The target is an arsenate reductase-related protein from Alicyclobacillus.

Target sequence: MYSLYHLYGYRRCSTCRNAQAFLERLGADVSFHDIVEHPPDVATLHTWLEAVGGDIRSLVNTRGEVYRRRGLKEVAWPVDTWLEEMHRDGKLIRRPVLVTPSERVIVGFDEAAYRDAVAEEQAP

Starting nanobody, numbered sequentially along the chain: EVQLVESGGGVVQPGGSLRLSCAASGSTSNIRLMAWYRQAPGKQRELVALIFDSGKTHSADSVKGRFTISRVNAKDTVYLQMNSLRPEDTALYYCYMLIKRDGRYRRYWGQGTLVTVSS

Predicted complex (target, then binder):
Amino acid sequence: MYSLYHLYGYRRCSTCRNAQAFLERLGADVSFHDIVEHPPDVATLHTWLEAVGGDIRSLVNTRGEVYRRRGLKEVAWPVDTWLEEMHRDGKLIRRPVLVTPSERVIVGFDEAAYRDAVAEEQAP
Amino acid sequence: EVQLVESGGGVVQPGGSLRLSCAASGSTSNIRLMAWYRQAPGKQRELVALIFDSGKTHSADSVKGRFTISRVNAKDTVYLQMNSLRPEDTALYYCYMLIKRDGRYRRYWGQGTLVTVSS
Repeated sequence: MYSLYHLYGYRRCSTCRNAQAFLERLGADVSFHDIVEHPPDVATLHTWLEAVGGDIRSLVNTRGEVYRRRGLKEVAWPVDTWLEEMHRDGKLIRRPVLVTPSERVIVGFDEAAYRDAVAEEQAP
Repeated sequence: EVQLVESGGGVVQPGGSLRLSCAASGSTSNIRLMAWYRQAPGKQRELVALIFDSGKTHSADSVKGRFTISRVNAKDTVYLQMNSLRPEDTALYYCYMLIKRDGRYRRYWGQGTLVTVSS
């Protein structure tokens, strides 16, 4: 079977398209998942949260219209509420999110991190 | 080395109840999350319920009020109490655990236990 990378993002997001193109230039086999059409389930979101060190705000799309319109800077929601809201509206999720074949999670497009991750997956 | 063993599936009439259980074998001292997923024929696998290591739970809207997830902290065991079962609950039910080992997060799946709801 192929070593498959999973890139989660929004098809109208230029950063997500750039991330996918960058990965493909590195030789990665990439499957793209639209988080607005099919928001990840709460267990998946929690898995990402744990992988990035447990800070819920690192997963929140604070630049988005939904975040600003709903006044979410002012809320003090517990983690489980944030995850449920993200499942209800994928526009709240920071994108892109890369999940590597060895299940490493990288939030945001970072060329150096992507290059290191691809090299790590190719090492024996 | 970590294996998840489900049990409790079977055939039941609409309105009936079943209790699924899942036990982890092996060294599992750092389980971060336990969950149940299900997959009906021809459908995508979906999250049914989860329980965090804090004890808080989440259930899919389709099962709220009917299914209850719980855990036994000392036994690395998770349960799904399914009440008021409907034919649309017919599916293969999978146990899922997220476990932190050696600084890495690993996802474990059971083989599944079949639940059939029919008259």

All structures and verdicts on binding here are predictions drawn from a modelled interface, not measurements.

Round 1 applies R32K/L33Y to the binder's CDR1, and the variant is predicted to bind far worse than the starting design. Before the edits, Arg32 forms a salt bridge with the target's Glu50, while Leu33 rests against Ala43 and His46 on the same target helix. Lysine keeps the positive charge but has less reach and fewer hydrogen-bond donors than arginine, and tyrosine needs considerably more room than leucine. The variant has no reliable bound structure, and with two simultaneous edits the loss cannot be assigned to either. The starting design remains the current lead.

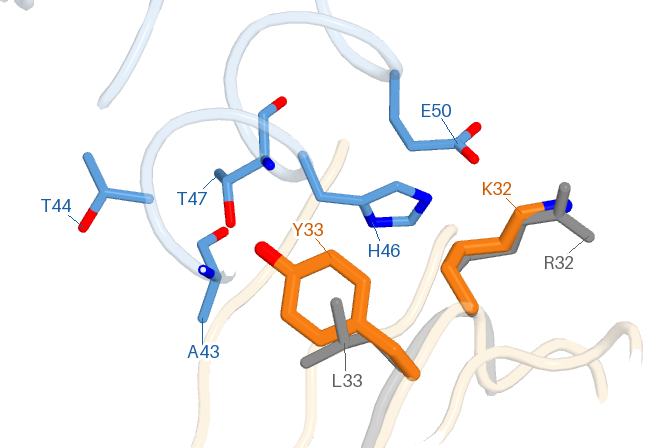
R32K/L33Y laid onto the earlier design's pose near target Ala43, His46, Thr47 and Glu50, with old side chains in gray, new ones in orange and target residues in blue. These views use one predicted model apiece and draw its polar contacts as dashes; the text goes by what most predictions agree on, which may be fewer bonds.

In round 2, F52I/L98P leaves the predicted affinity essentially unchanged. Phe52, in CDR2, touches the target's His46, Asp80 and Leu83, whereas the smaller isoleucine keeps only His46. Leu98, in CDR3, lies against the target's Thr47 and Glu50, whereas proline merely grazes Thr47. Elsewhere, the binder's Tyr105 loses its hydrogen bond to the backbone of target Glu50. The binder's Arg104 gains a hydrogen bond to target Ser102, but also comes up against the target's own Arg104, which carries the same charge. These gains and losses may roughly cancel, and neither edit is carried forward.

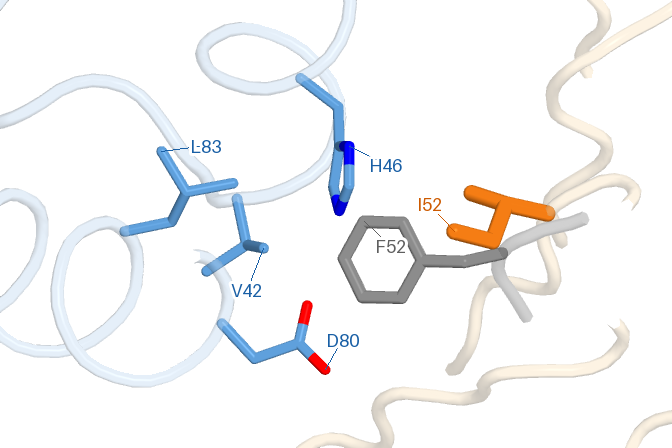
Close-up of F52I with target Val42, His46, Asp80 and Leu83.

Round 3 tests K56R in CDR2, and the modelled interface deteriorates sharply. Lys56 makes a salt bridge with the target's Asp80, a pairing that arginine could in principle preserve, yet the variant cannot be placed on the target with confidence. The broad, flat guanidinium group may fit less well than lysine's compact amine, although the contacts do not establish a cause. An edit that conserves charge can still be costly, and Lys56 stays.

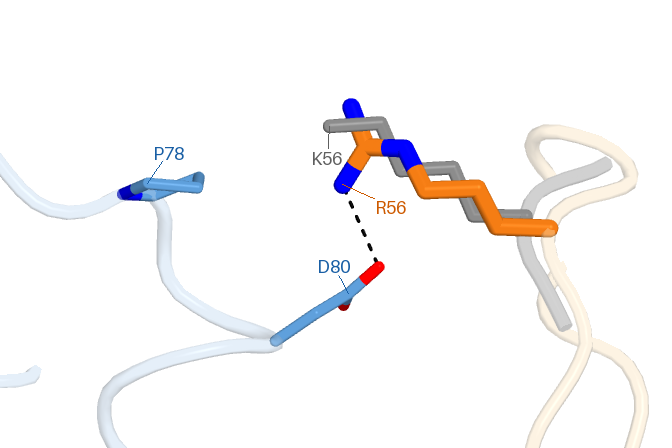
Close-up of K56R with target Pro78 and Asp80.

The edit in round 4, L98N, is expected to reduce affinity. Leu98 offers a hydrocarbon surface to the target's Thr47 and Glu50, both of which have nonpolar carbons alongside their polar groups. Asparagine substitutes a short amide that must give up water to enter an interface, and no dependable binding mode emerges for it. Since the variant with proline here held level, the difficulty may lie more in a small polar group than in the loss of leucine's bulk. The current lead is unchanged.

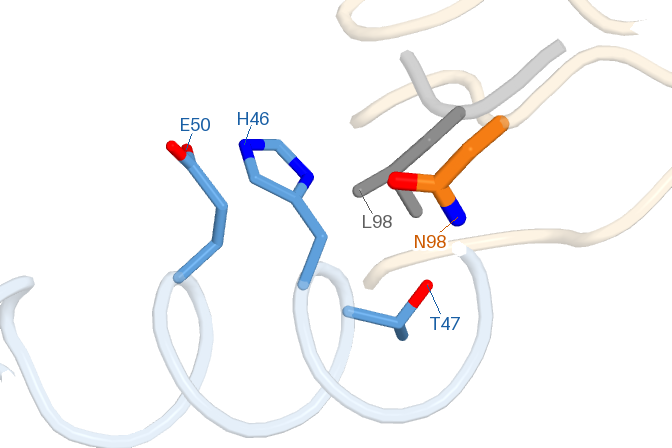
Close-up of L98N with target His46, Thr47 and Glu50.

With L50H in round 5, the nanobody is predicted to bind much worse. Leu50, in CDR2, covers the target's Val42 and Ala43, two small hydrophobic residues at the start of the helix that carries His46 and Glu50. Histidine brings a rigid ring whose nitrogens would find no hydrogen-bond partner in either side chain. Its placement is too uncertain to inspect, but a polar ring over a nonpolar patch is a plausible cause, and leucine is retained.

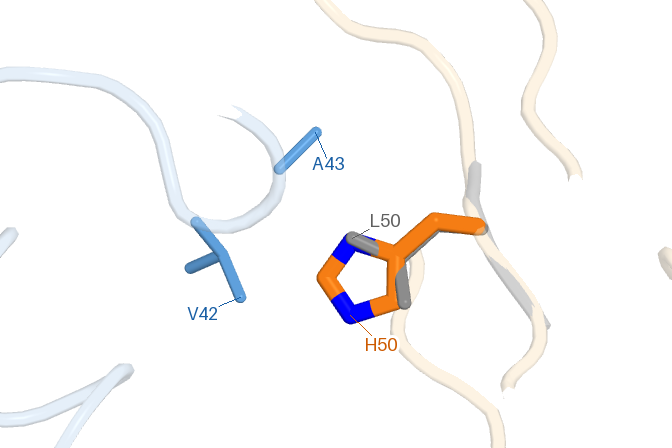
L50H laid onto the earlier design's pose beside target Val42 and Ala43.

Round 6 introduces R32E, which is expected to reduce affinity severely. The edit reverses the charge of the binder residue that pairs with the target's Glu50. In the original arrangement, this would both remove a salt bridge and bring two carboxylates together. The variant yields no trustworthy complex, as might be expected from such repulsion, and the current lead keeps Arg32.

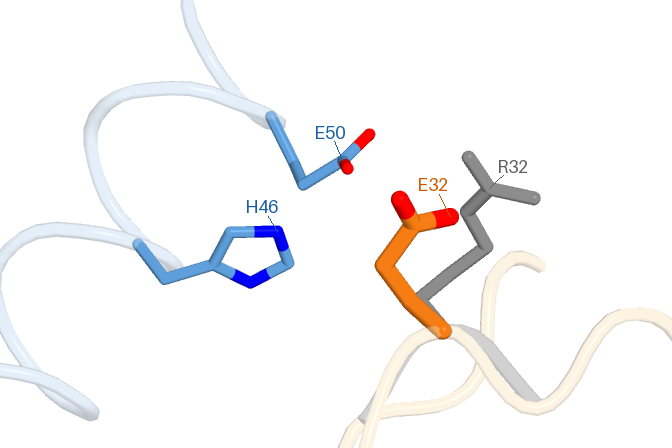
R32E laid onto the earlier design's pose beside target His46 and Glu50.

Round 7 takes L33Y alone, and the modelled interface deteriorates markedly. Leucine's contacts with the target's Ala43 and His46 give way to an ill-defined complex. Alanine's side chain is so short that a residue resting on it sits close to the helix backbone, probably leaving little room for a long aromatic ring. This edit is enough to produce a loss like that of round 1, so the effect of R32K by itself remains unknown. Leu33 is kept.

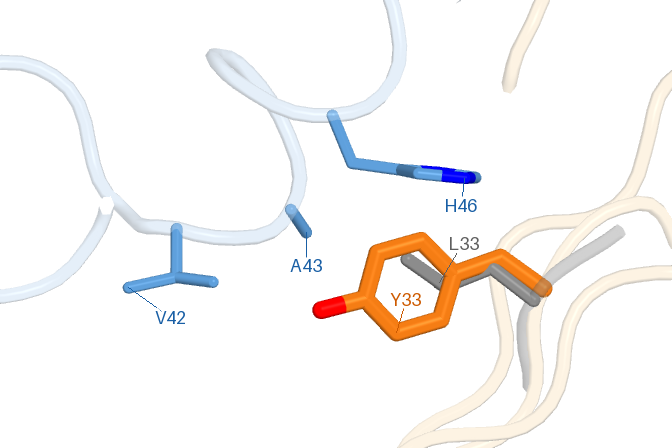
Close-up of L33Y with target Val42, Ala43 and His46.

F52D, in round 8, gives a design predicted to bind far worse. Phe52 lies against the target's His46, Asp80 and Leu83, and aspartate would exchange that nonpolar surface for a negative charge close to Asp80. No convincing bound arrangement is found. Isoleucine was tolerated here as part of round 2, which suggests that the position can do without an aromatic ring but is poorly suited to an acid. The edit is dropped.

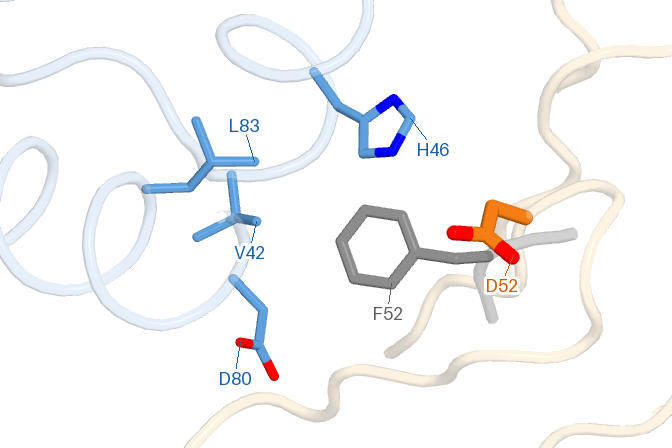
Close-up of F52D with target Val42, His46, Asp80 and Leu83.

Round 9 makes the edit Y96F in CDR3, and the modelled interface improves. Tyr96 hydrogen-bonds to the target's Thr47, while phenylalanine, lacking the hydroxyl, makes a nonpolar contact with the same residue. The binder's framework residue Leu47 also loses touch with target Val42. Threonine presents a methyl group as well as a hydroxyl, so it can suit either kind of partner. A hydrogen bond at an interface has to repay the cost of stripping water from both groups, and this one may have been worth less than simple packing. The Y96F design becomes the current lead.

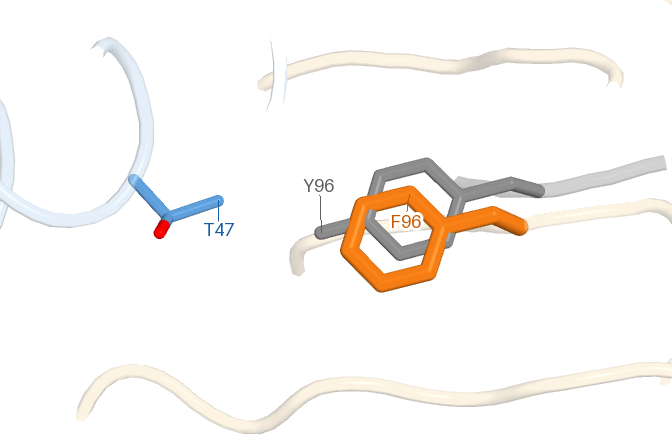
Close-up of Y96F with target Thr47.

In round 10, N30S/R32E is expected to reduce affinity greatly relative to the new lead. Both positions belong to CDR1, where Asn30 has no consistent contact with the target and Arg32 both leans on Glu50 and forms a salt bridge with it. The variant has no reliable bound structure. The effect of serine cannot be separated out, but the result mirrors that of R32E alone, making the charge reversal the likely cause. Neither edit is adopted.

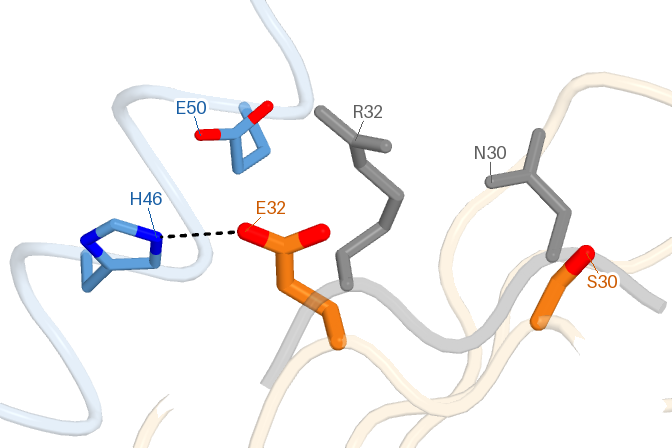
Close-up of N30S/R32E with target His46 and Glu50.

Round 11 brings H58F to CDR2, and the design is predicted to bind much worse. His58 does two jobs in the current lead, resting on the target's Val42 and hydrogen-bonding to Glu84. Phenylalanine could supply a ring for the first, but it is larger and has no donor for the second. The resulting complex is too uncertain to show which difference matters, and His58 stays.

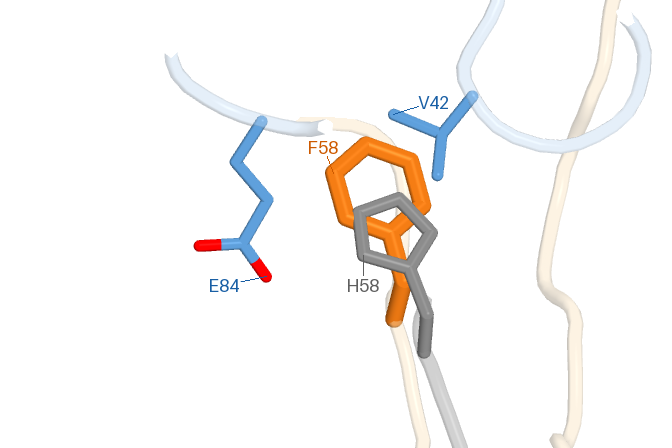
Close-up of H58F with target Val42 and Glu84.

With H58V in round 12, the modelled interface again deteriorates steeply. Valine is smaller than histidine and could plausibly pair with the target's Val42, but it has nothing to offer the carboxylate of Glu84, and no credible binding mode results. Because a larger and a smaller hydrophobic residue both fare badly, excess bulk cannot be the whole explanation. Histidine's combination of a flat face and a polar edge seems to suit this boundary between nonpolar and charged surface, and the current lead stands.

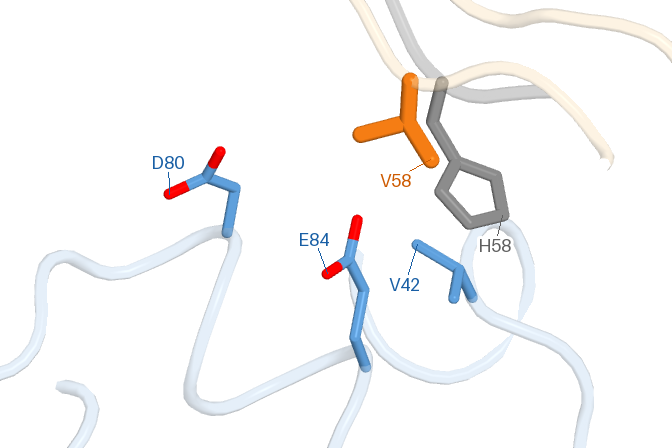
Close-up of H58V with target Val42, Asp80 and Glu84.

Round 13 combines L98Y/Y105F in CDR3, a pair expected to enhance affinity substantially. Tyr98 keeps leucine's contacts with the target's Thr47 and Glu50 and adds a hydrogen bond to the backbone of Thr47. Phe105 lies against the target's Glu50 and Ala51 just as tyrosine did, shedding a hydroxyl that has no steady partner in the current lead. Unlike the short asparagine of round 4, tyrosine at position 98 can offer a polar group while preserving a broad packing surface. That may account for some of the gain, but neither edit is tested alone, so the credit belongs to the pair. Both pass into the current lead.

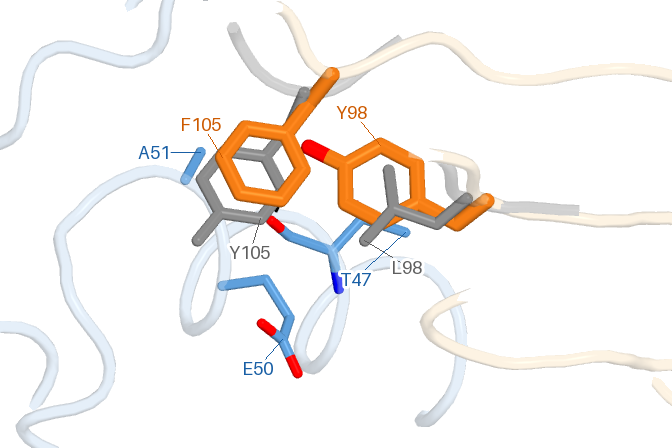
Close-up of L98Y/Y105F with target Thr47, Glu50 and Ala51.

After F52L in round 14, the nanobody is predicted to bind better still. Phe52 at this stage touches the target's His46 and Asp80, and leucine keeps only His46. In the binder's framework, Leu47 regains its contact with target Val42, while Tyr37 loses one with Ala43. The contacts alone do not explain the gain, though a smaller nonpolar side chain that stays clear of Asp80 may let the surfaces settle more comfortably. That reading also fits the tolerated isoleucine and the disfavored aspartate. F52L joins the current lead.

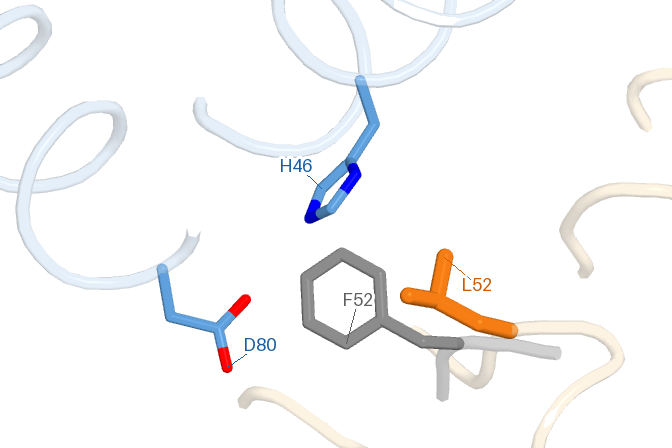
Close-up of F52L with target His46 and Asp80.

Round 15 tries R106K in CDR3, with no appreciable change in predicted affinity. In the current lead, Arg106 forms a salt bridge with Glu103, on a strand of the target, and lysine only brushes that residue. The neighboring Arg107 of the binder also pairs with Glu103, which may make a second bridge largely redundant. The edit offers no advantage and is not taken up.

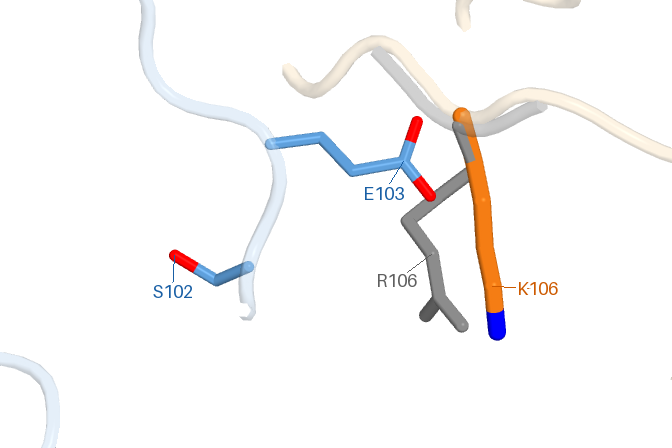
Close-up of R106K with target Ser102 and Glu103.

In round 16, R106H leaves the modelled interface about as good as before. The salt bridge to the target's Glu103 disappears, and the shorter, mostly neutral histidine makes no lasting contact with the target. The binder's Arg107 loses a backbone hydrogen bond to Glu103 but gains packing against target Thr47. Together with the lysine result, this suggests that the bridge from position 106 contributes little. The current lead keeps Arg106.

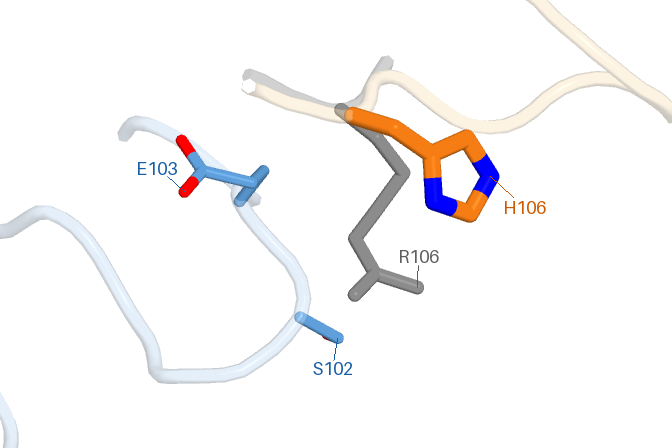
Close-up of R106H with target Ser102 and Glu103.

The best design overall comes from round 14 and carries F52L/Y96F/L98Y/Y105F. It has a confidently modelled interface and is predicted to bind far better than the starting nanobody.

Final sequence: EVQLVESGGGVVQPGGSLRLSCAASGSTSNIRLMAWYRQAPGKQRELVALILDSGKTHSADSVKGRFTISRVNAKDTVYLQMNSLRPEDTALYYCFMYIKRDGRFRRYWGQGTLVTVSS

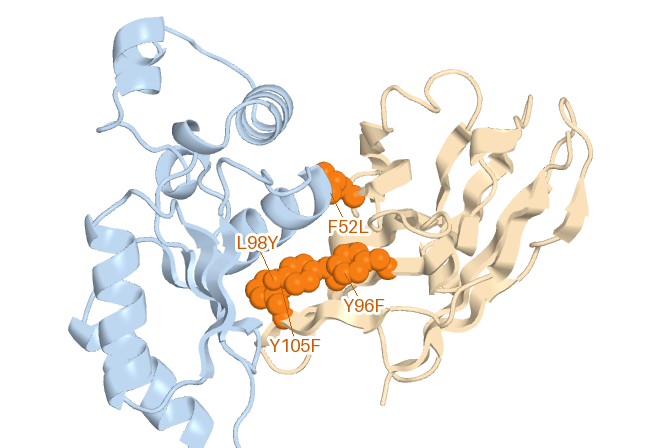
The whole final complex, with the target in pale blue, the binder in pale orange and the side chains that differ from the start as orange spheres.

For this target, the predictions favor a binder that covers the helix from Val42 to Ala51 with well-fitted, largely nonpolar side chains. Leucines at binder positions 33, 50 and 52 suit the patch formed by target Val42, Ala43 and His46. Framework residues Tyr37 and Leu47, which no round varies, extend the contact to target Asp41. Further along the helix, the preferred set is aromatic: Phe96 on target Thr47, Tyr98 packing there and hydrogen-bonding to the backbone, and Phe105 over target Glu50 and Ala51.

Around this core, the predictions favor positive or hydrogen-bonding partners for the target's acidic residues, with Arg32 facing Glu50 and His58 beside Glu84. Lysine is preferred to arginine at binder position 56, although its initial bridge to target Asp80 is not among the final contacts. Arg107 engages target Glu103 but is untested, while position 106 tolerates lysine or histidine. The edits to avoid, by these predictions, are an acid at binder position 32 or 52, a bulky ring at 33, a polar ring at 50, a short amide at 98 and a purely hydrophobic side chain at 58.